The binder covered a mostly helical surface on a KfrA N-terminal DNA-binding domain-containing protein from Sphingomonadaceae. A hydrophobic patch of methionine, isoleucine and leucine lay there beside a polar edge of glutamines and acidic residues. All structures and binding effects described here came from computation, not experiment.

Target sequence: MTTNQPAPITQEQMAIAVQGFAQGDKISAIAEQTGLSAYRVRGLLKKKEVADAIDRMRLTDTIPTQLSAIMAMMSALSKWLENADSRLCAIEEETRKVRVAMRRLQVENKDLRETRRDARKQLREAKAALWKARGY

Starting minibinder, 70 residues: MTEEEKEFLIYYLGQLFQRQLKKRGLEGRASYEEAVRYARRRIEEMERNGIEITPENLAEVVEEFIRENA

The predicted pose of the binder on its target:
């Protein structure tokens, strides 16, 4: 009962990504540091909460101002991560339901093929019996 | 501060420590794992001692980390 759903992004992965984005790191470097695919890292940039955090941190020029910006955004980023994890769990459940339905259909298809084969055999046997009765 | 927010902050500080070492020509003086452990210890100490976790207090933690690894 395995699923193809990607693992949720962790607090560590998000912290590395947000800081890397704000410092202008390349997508490939962030992907390497986080263990995420470049596609997933690029997808983070499209999320409003992440983009807002990056923009706010890019306006900072000292360590205290950077820390102030990220501390102001921590709740929103953490809430986004919790919501993303909940959605992944729901997708995993729906994927499981689809897999079960597909396996049931595969069994039904096999049963129908066997029924058809048996019916064809019975027809052949009946046809042969009729020919024999009519003269060999 | 929630446990999730605290974890985010600890990892953020670990990465920030690494970037500050690199910026000052001290890359390699502490590993990322060592930086994260330092951040976790300091945050937990601040909580135990009733020290408010503020940008100013954390900036001092950053400076102390750099001094200890310079």

Helix 1 of the binder supplied most of the starting interface. Its F8 lay against target residues including M14, I70 and M74, its Y12 hydrogen-bonded to target Q66, and its R19 formed a salt bridge with target D25. From helix 2, binder Y32 hydrogen-bonded to target E12, while helix 3 rested on the target between I63 and M71. Each variant was made from, and compared with, the current lead, meaning the best design up to that point.

## Variant 1: L13V

The helix 1 mutation L13V was predicted to weaken binding. Leucine and valine both only grazed target L67, but binder Y12 lost its hydrogen bond to target Q66, and binder L16 left target I63. New contacts with target L67 and the A15 backbone apparently did not compensate. Valine branches at its beta carbon and suits helices less well, so it may have unsettled its neighbours.

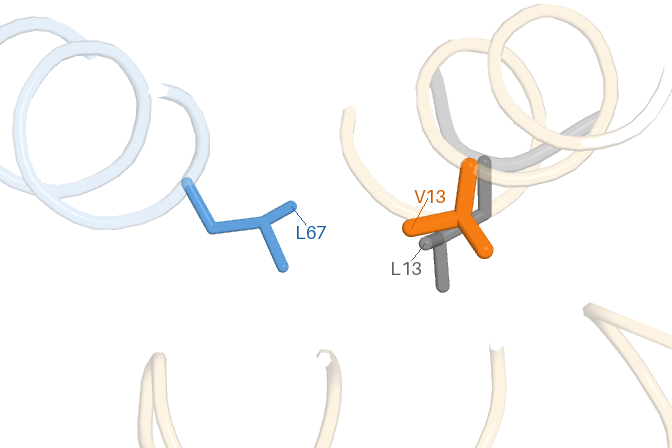
Binder mutation L13V near target L67, with the old side chain in gray, the new one in orange and the target residue in blue. The close-ups each come from a single predicted structure, whose polar contacts are dashed; the text counts only contacts that most of the models share.

## Variant 2: L9W

With L9W in helix 1, predicted affinity decreased sharply. The leucine had rested against target M74, whereas the tryptophan variant could not be placed reliably on the target. A rigid double ring was probably too bulky for this space.

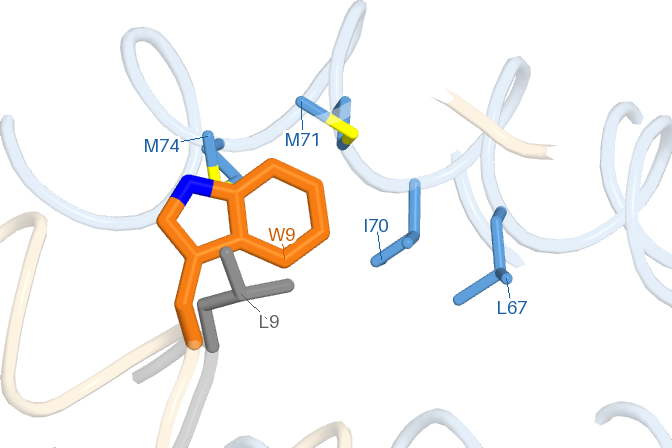
L9W overlaid on the earlier design's pose, with target L67, I70, M71 and M74.

## Variant 3: Y12L

Y12L, also in helix 1, was expected to hurt binding greatly. The tyrosine had packed against target Q19, M57, Q66 and I70, hydrogen-bonding to Q66 and, through its backbone, to Q19. With leucine, no dependable binding arrangement emerged. Hydrophobicity alone seemed a poor substitute for the ring's reach and its hydroxyl.

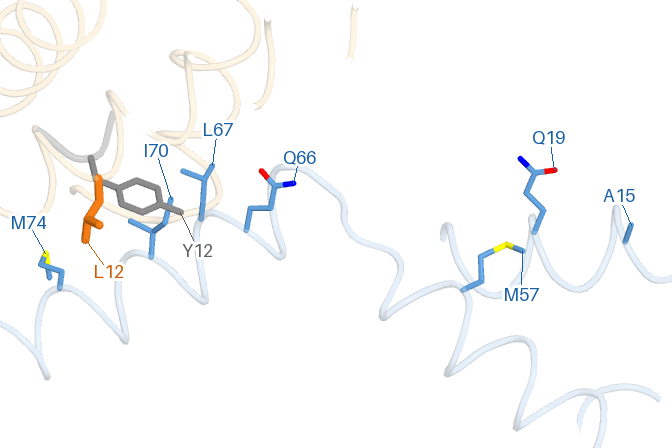
Y12L among target residues including Q19, M57, Q66 and I70.

## Variant 4: L58S

The helix 3 mutation L58S was predicted to strengthen binding, and this variant became the current lead. Leucine had only brushed target L67 and M71, while the smaller serine settled against L67. Binder E5 also gained a hydrogen bond to target S78, although binder F8 and L16 lost contact with target L77 and L67, respectively. Removing bulk may have let helix 3 sit more snugly, which would explain how a polar residue could outperform a hydrophobic one beside a nonpolar patch.

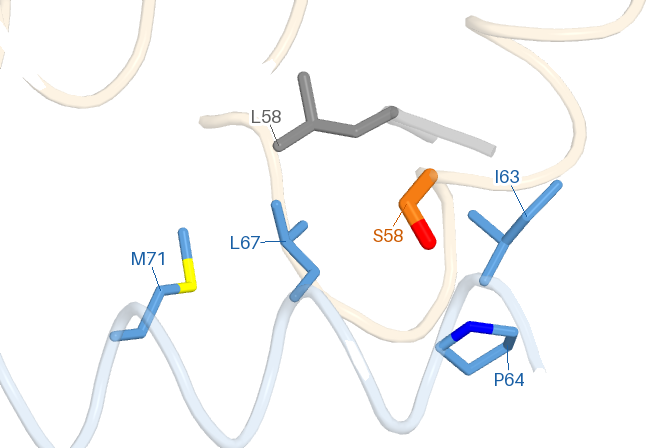
L58S beside target I63, P64, L67 and M71.

## Variant 5: S58H

Predicted affinity decreased steeply when S58H replaced the new serine. Serine's contact with target L67 disappeared, and histidine found no lasting partner. The whole binder shifted: its E5 left target M74 and S78, its F8 traded target I70 for A53, and its Y12 met target V18 and the M57 backbone. Since serine fared better than both leucine and histidine, this position appeared to favor a small side chain.

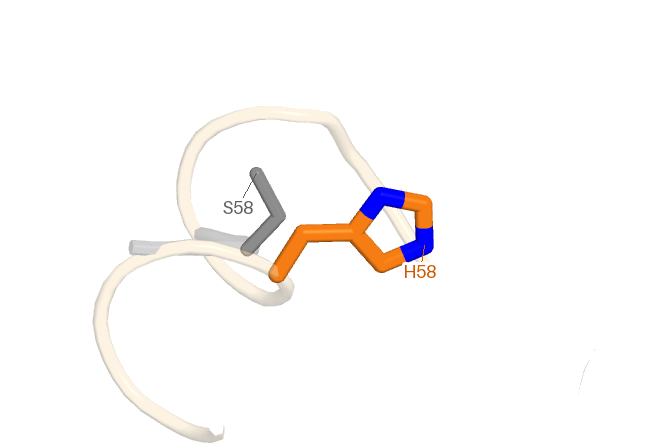
S58H with the old binder overlaid on the new pose and no target residue near enough to draw.

## Variant 6: E4Q

E4Q, near the start of helix 1, left predicted affinity essentially unchanged and was not kept. Glutamate had made only glancing contact with target Q11, and glutamine skimmed Q11, M74 and L81 just as lightly. The charge at this peripheral position seemed to matter little.

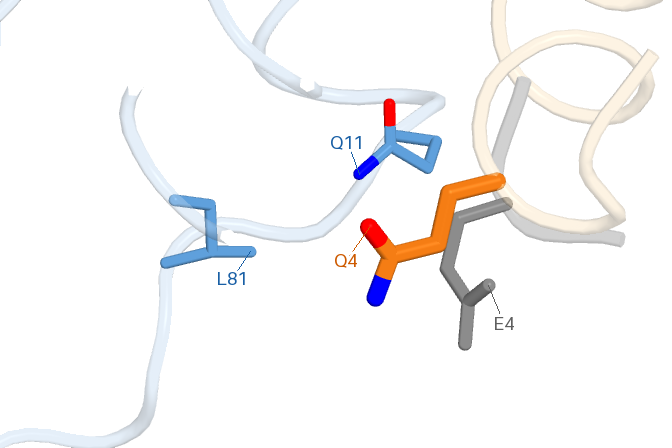
E4Q near target Q11 and L81.

## Variant 7: L9M

L9M was expected neither to help nor to hurt, so leucine stayed. In the current lead, binder L9 only just reached target L67, and methionine packed against it more fully without a clear benefit. A flexible chain of about leucine's size apparently fitted where tryptophan had not.

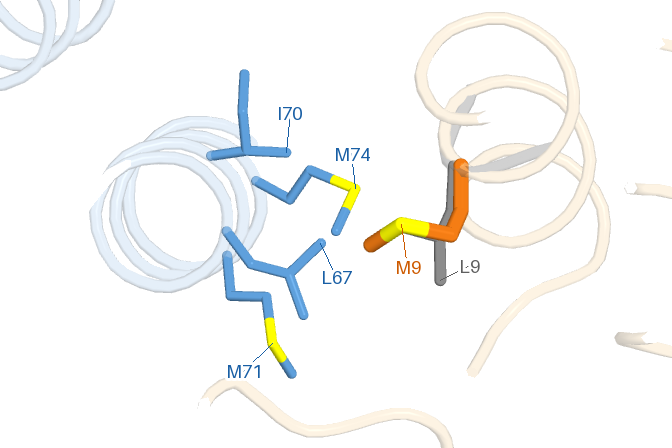
L9M with target L67, I70, M71 and M74.

## Variant 8: Y11D

The helix 1 mutation Y11D was predicted to weaken binding severely. Tyrosine had lain against target E12, and with aspartate the binder's placement became uncertain. Repulsion between the two acidic side chains was one plausible cause, and loss of the broad ring surface was another.

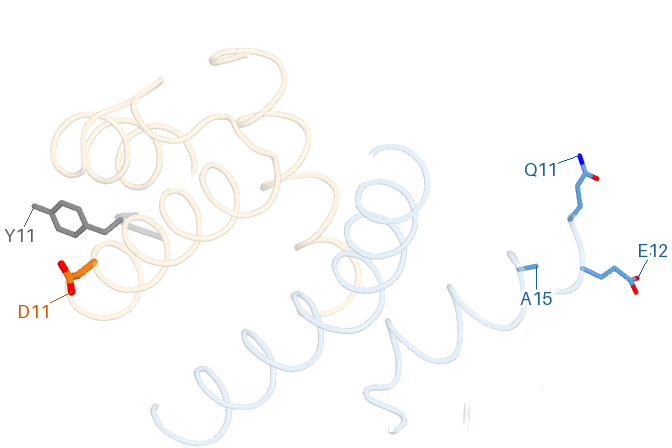
Y11D beside target Q11, E12 and A15.

## Variant 9: I53Y

A large decrease in predicted affinity followed I53Y, in the loop before helix 3. Isoleucine had leaned on target L67, but tyrosine held no consistent contact. The binder moved much as it had with S58H, giving up the contacts of its E5 with target M74 and S78 and of its F8 with I70, and reaching target V18, A53 and M57 instead. The shared response suggested little room for a ring at either position near target L67.

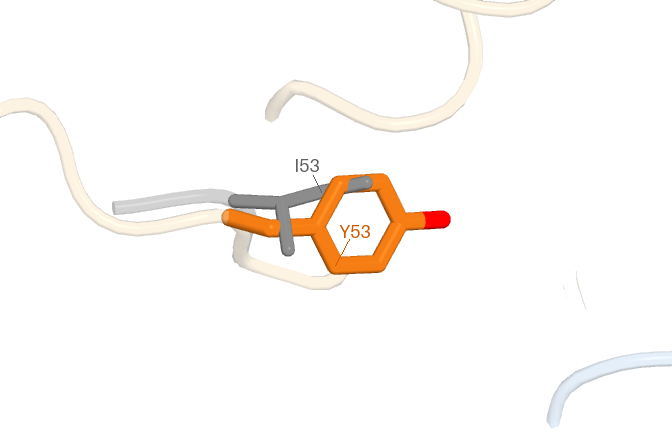
I53Y with the old binder superimposed on the new pose, where no target residue lay within drawing range.

## Variant 10: Y12A

Y12A was expected to hurt binding badly. In the current lead, the tyrosine lay against target M57 and I70 and hydrogen-bonded to Q66. Cutting it back to a methyl group left no trustworthy model of the complex. Together with Y12L, this pointed to a need for the ring, its hydroxyl or both, though neither mutation separated their contributions.

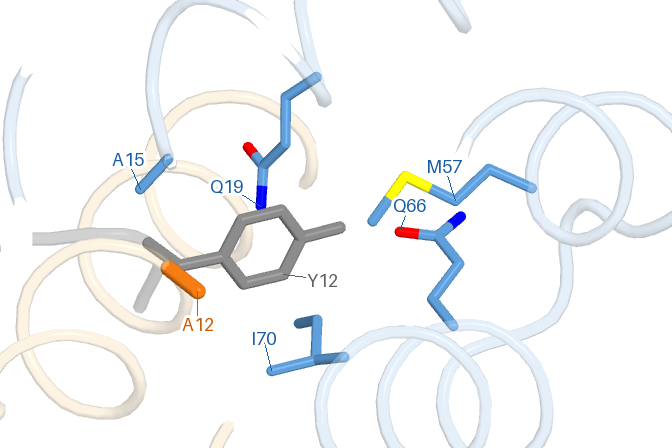
Y12A with target A15, Q19, M57, Q66 and I70.

## Variant 11: Y11K

Predicted affinity decreased greatly with Y11K. Lysine might in principle have paired with target E12, against which the tyrosine had packed, but the variant found no well-defined position on the target. Because both charges fared poorly here, loss of the aromatic ring was a better common explanation than repulsion.

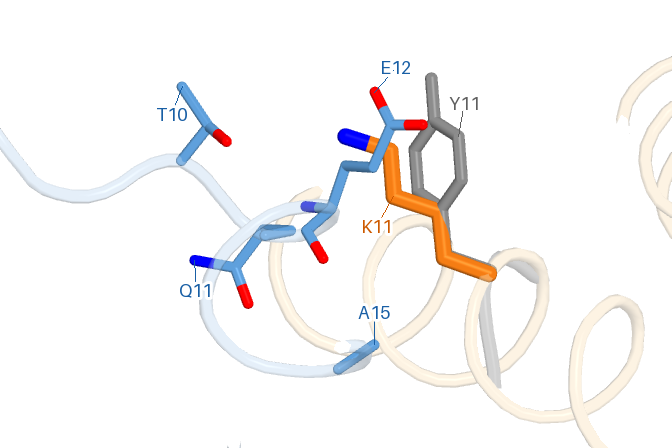
Y11K overlaid on the earlier design's pose, with target T10, Q11, E12 and A15.

## Variant 12: F8V

F8V, in helix 1, was predicted to weaken binding by a wide margin. Phenylalanine had occupied a pocket formed by target Q11, M14, A15, V18, I70, M73 and M74, bridging two stretches far apart in sequence. The valine variant could not be positioned with any certainty, probably because its short side chain could not fill that space.

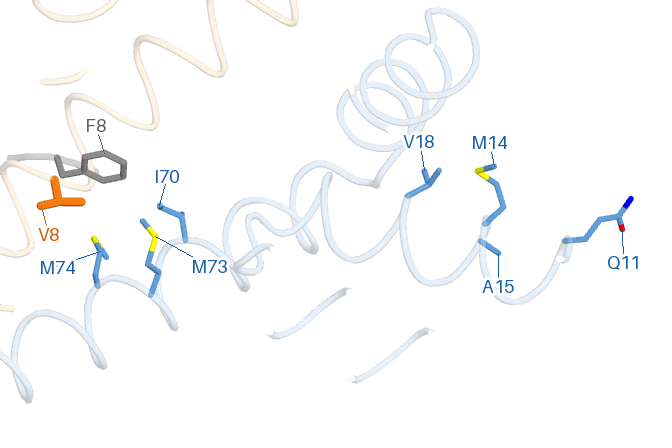
F8V among target Q11, M14, A15, V18, I70, M73 and M74.

## Variant 13: F8Y

Adding a hydroxyl through F8Y decreased predicted affinity sharply. Tyrosine kept all of phenylalanine's target partners except V18, and binder A59 gained contact with target P64. These modest changes did not explain so large an effect. One possible cost was stripping water from a polar hydroxyl to bury it in a mostly nonpolar pocket.

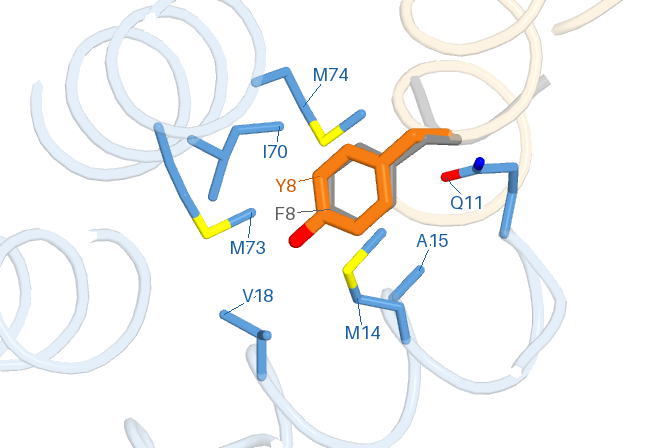
F8Y with target residues including M14, V18, I70, M73 and M74.

## Variant 14: F8L

F8L was expected to hurt binding severely. Phenylalanine's packing between target M14, I70 and their neighbours gave way to an unresolved binding arrangement. Leucine is hydrophobic and comfortable in a helix, so the missing feature was probably the size and flat shape of the ring.

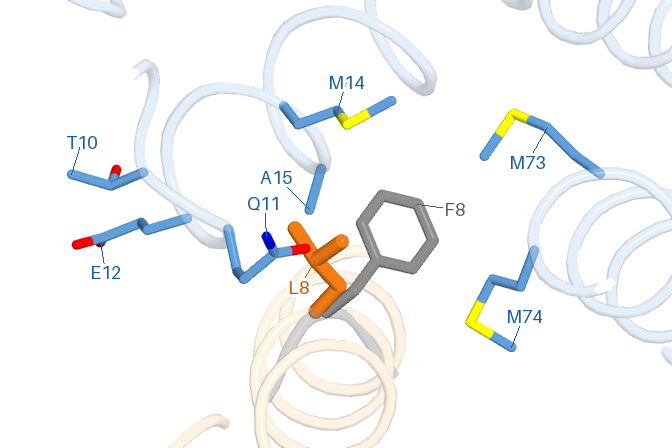
F8L overlaid on the earlier design's pose, near target residues including Q11, M14, A15, M73 and M74.

## Variant 15: L13T

With L13T, predicted affinity decreased steeply. Leucine had scarcely met target L67, yet the threonine variant had no reliable placement, so direct contacts did not account for the result. Threonine shares valine's beta branching and adds polarity, and it may have further disturbed helix 1 or its packing within the binder.

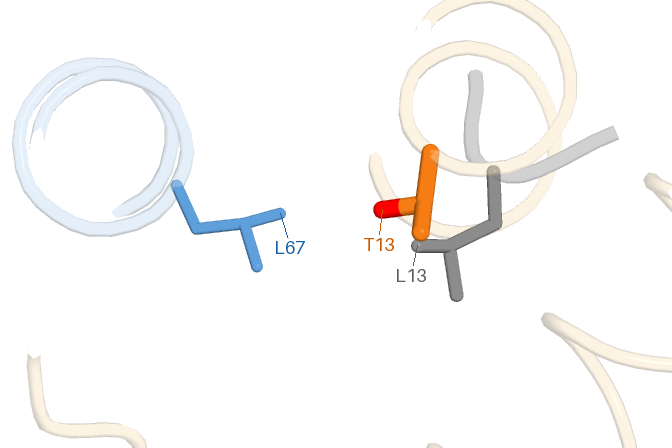
L13T near target L67.

## Variant 16: F8M

The mutation F8M was predicted to weaken binding greatly. Where phenylalanine had been enclosed by target M14, V18, I70, M73 and others, methionine yielded no convincing complex. Although it had been tolerated at binder position 9, its flexible chain apparently could not stand in for a rigid ring.

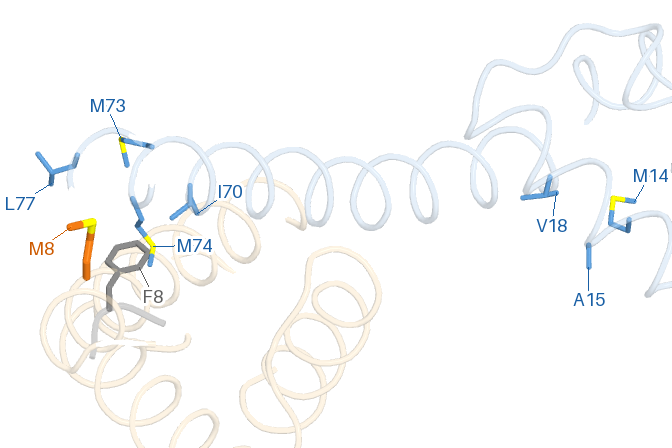
F8M among target M14, A15, V18, I70, M73, M74 and L77.

## Variant 17: Q15N

Predicted affinity increased with Q15N in helix 1, and the mutation joined L58S in the current lead. Glutamine had hydrogen-bonded to the backbone of target A15 and packed against I16 and Q19. Asparagine kept only the Q19 contact, while binder Y12 gained packing against target Q66. The shorter amide may have let that tyrosine seat better, although the contacts alone did not clearly explain the gain.

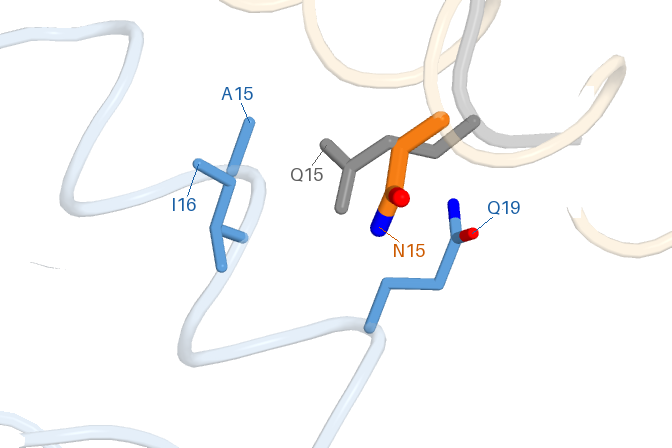
Q15N beside target A15, I16 and Q19.

## Variant 18: F8Y with N15 present

F8Y, now made in the lead carrying N15, was expected to hurt binding, though less dramatically than before. Both rings touched target Q11, M14, A15, I70, M73 and M74. Elsewhere, binder Y12 lost its backbone hydrogen bond to target Q19, and binder L16 left target I63. Since phenylalanine no longer packed against target V18 in this lead, losing that contact could not explain both F8Y results, whereas a poorly accommodated hydroxyl could.

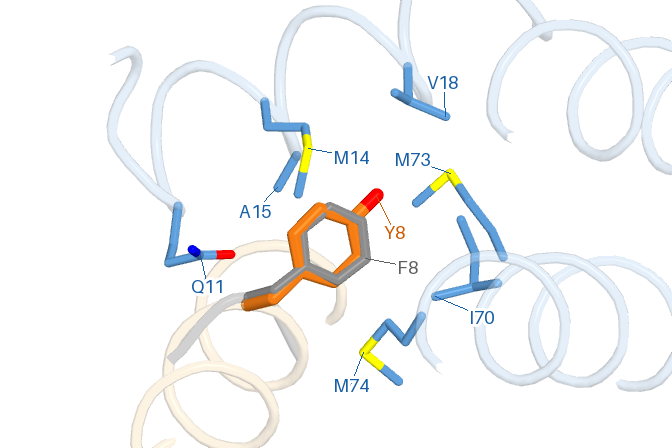
F8Y in the N15 design, with target residues including M14, A15, I70, M73 and M74.

## The resulting design and the target's preferences

The best design overall carried L58S and Q15N. Its predicted affinity was far higher than that of the starting design, and its interface was modelled with confidence.

Final sequence: MTEEEKEFLIYYLGNLFQRQLKKRGLEGRASYEEAVRYARRRIEEMERNGIEITPENSAEVVEEFIRENA

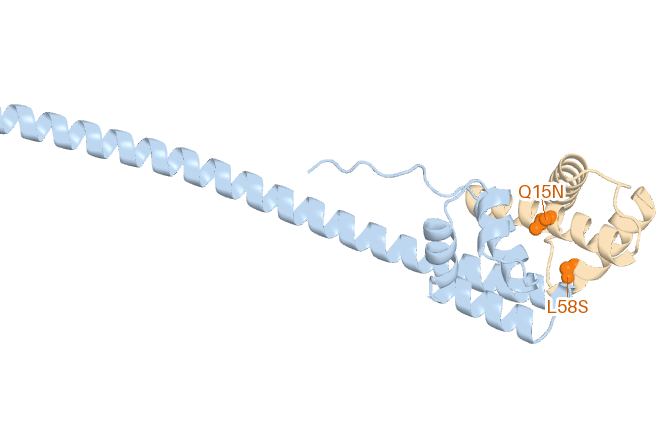
The whole final complex, with the target in pale blue, the binder in pale orange and the changed side chains, N15 and S58, as orange spheres.

The predictions favored an interface built on the aromatic residues of binder helix 1: phenylalanine at position 8 in the methionine-rich pocket, tyrosine at 11 against target E12, and tyrosine at 12 packing on target I70 and hydrogen-bonding to Q66. Around them, binder E5, R19 and Y32 made polar links to target S78, D25 and E12, respectively, while binder L16, Q20, P55 and V62 covered the patch from target I63 to M71. These supporting positions were never varied, so their preferences remained unknown.

The predictions also favored a small serine at binder position 58, the shorter amide at 15, leucine at 13, and leucine or methionine at 9, while position 4 accepted glutamate or glutamine. They argued against aliphatic replacements or an added hydroxyl at 8, charged residues at 11, loss of the tyrosine at 12, beta branching at 13, and bulky rings at 9, 53 or 58, near target L67.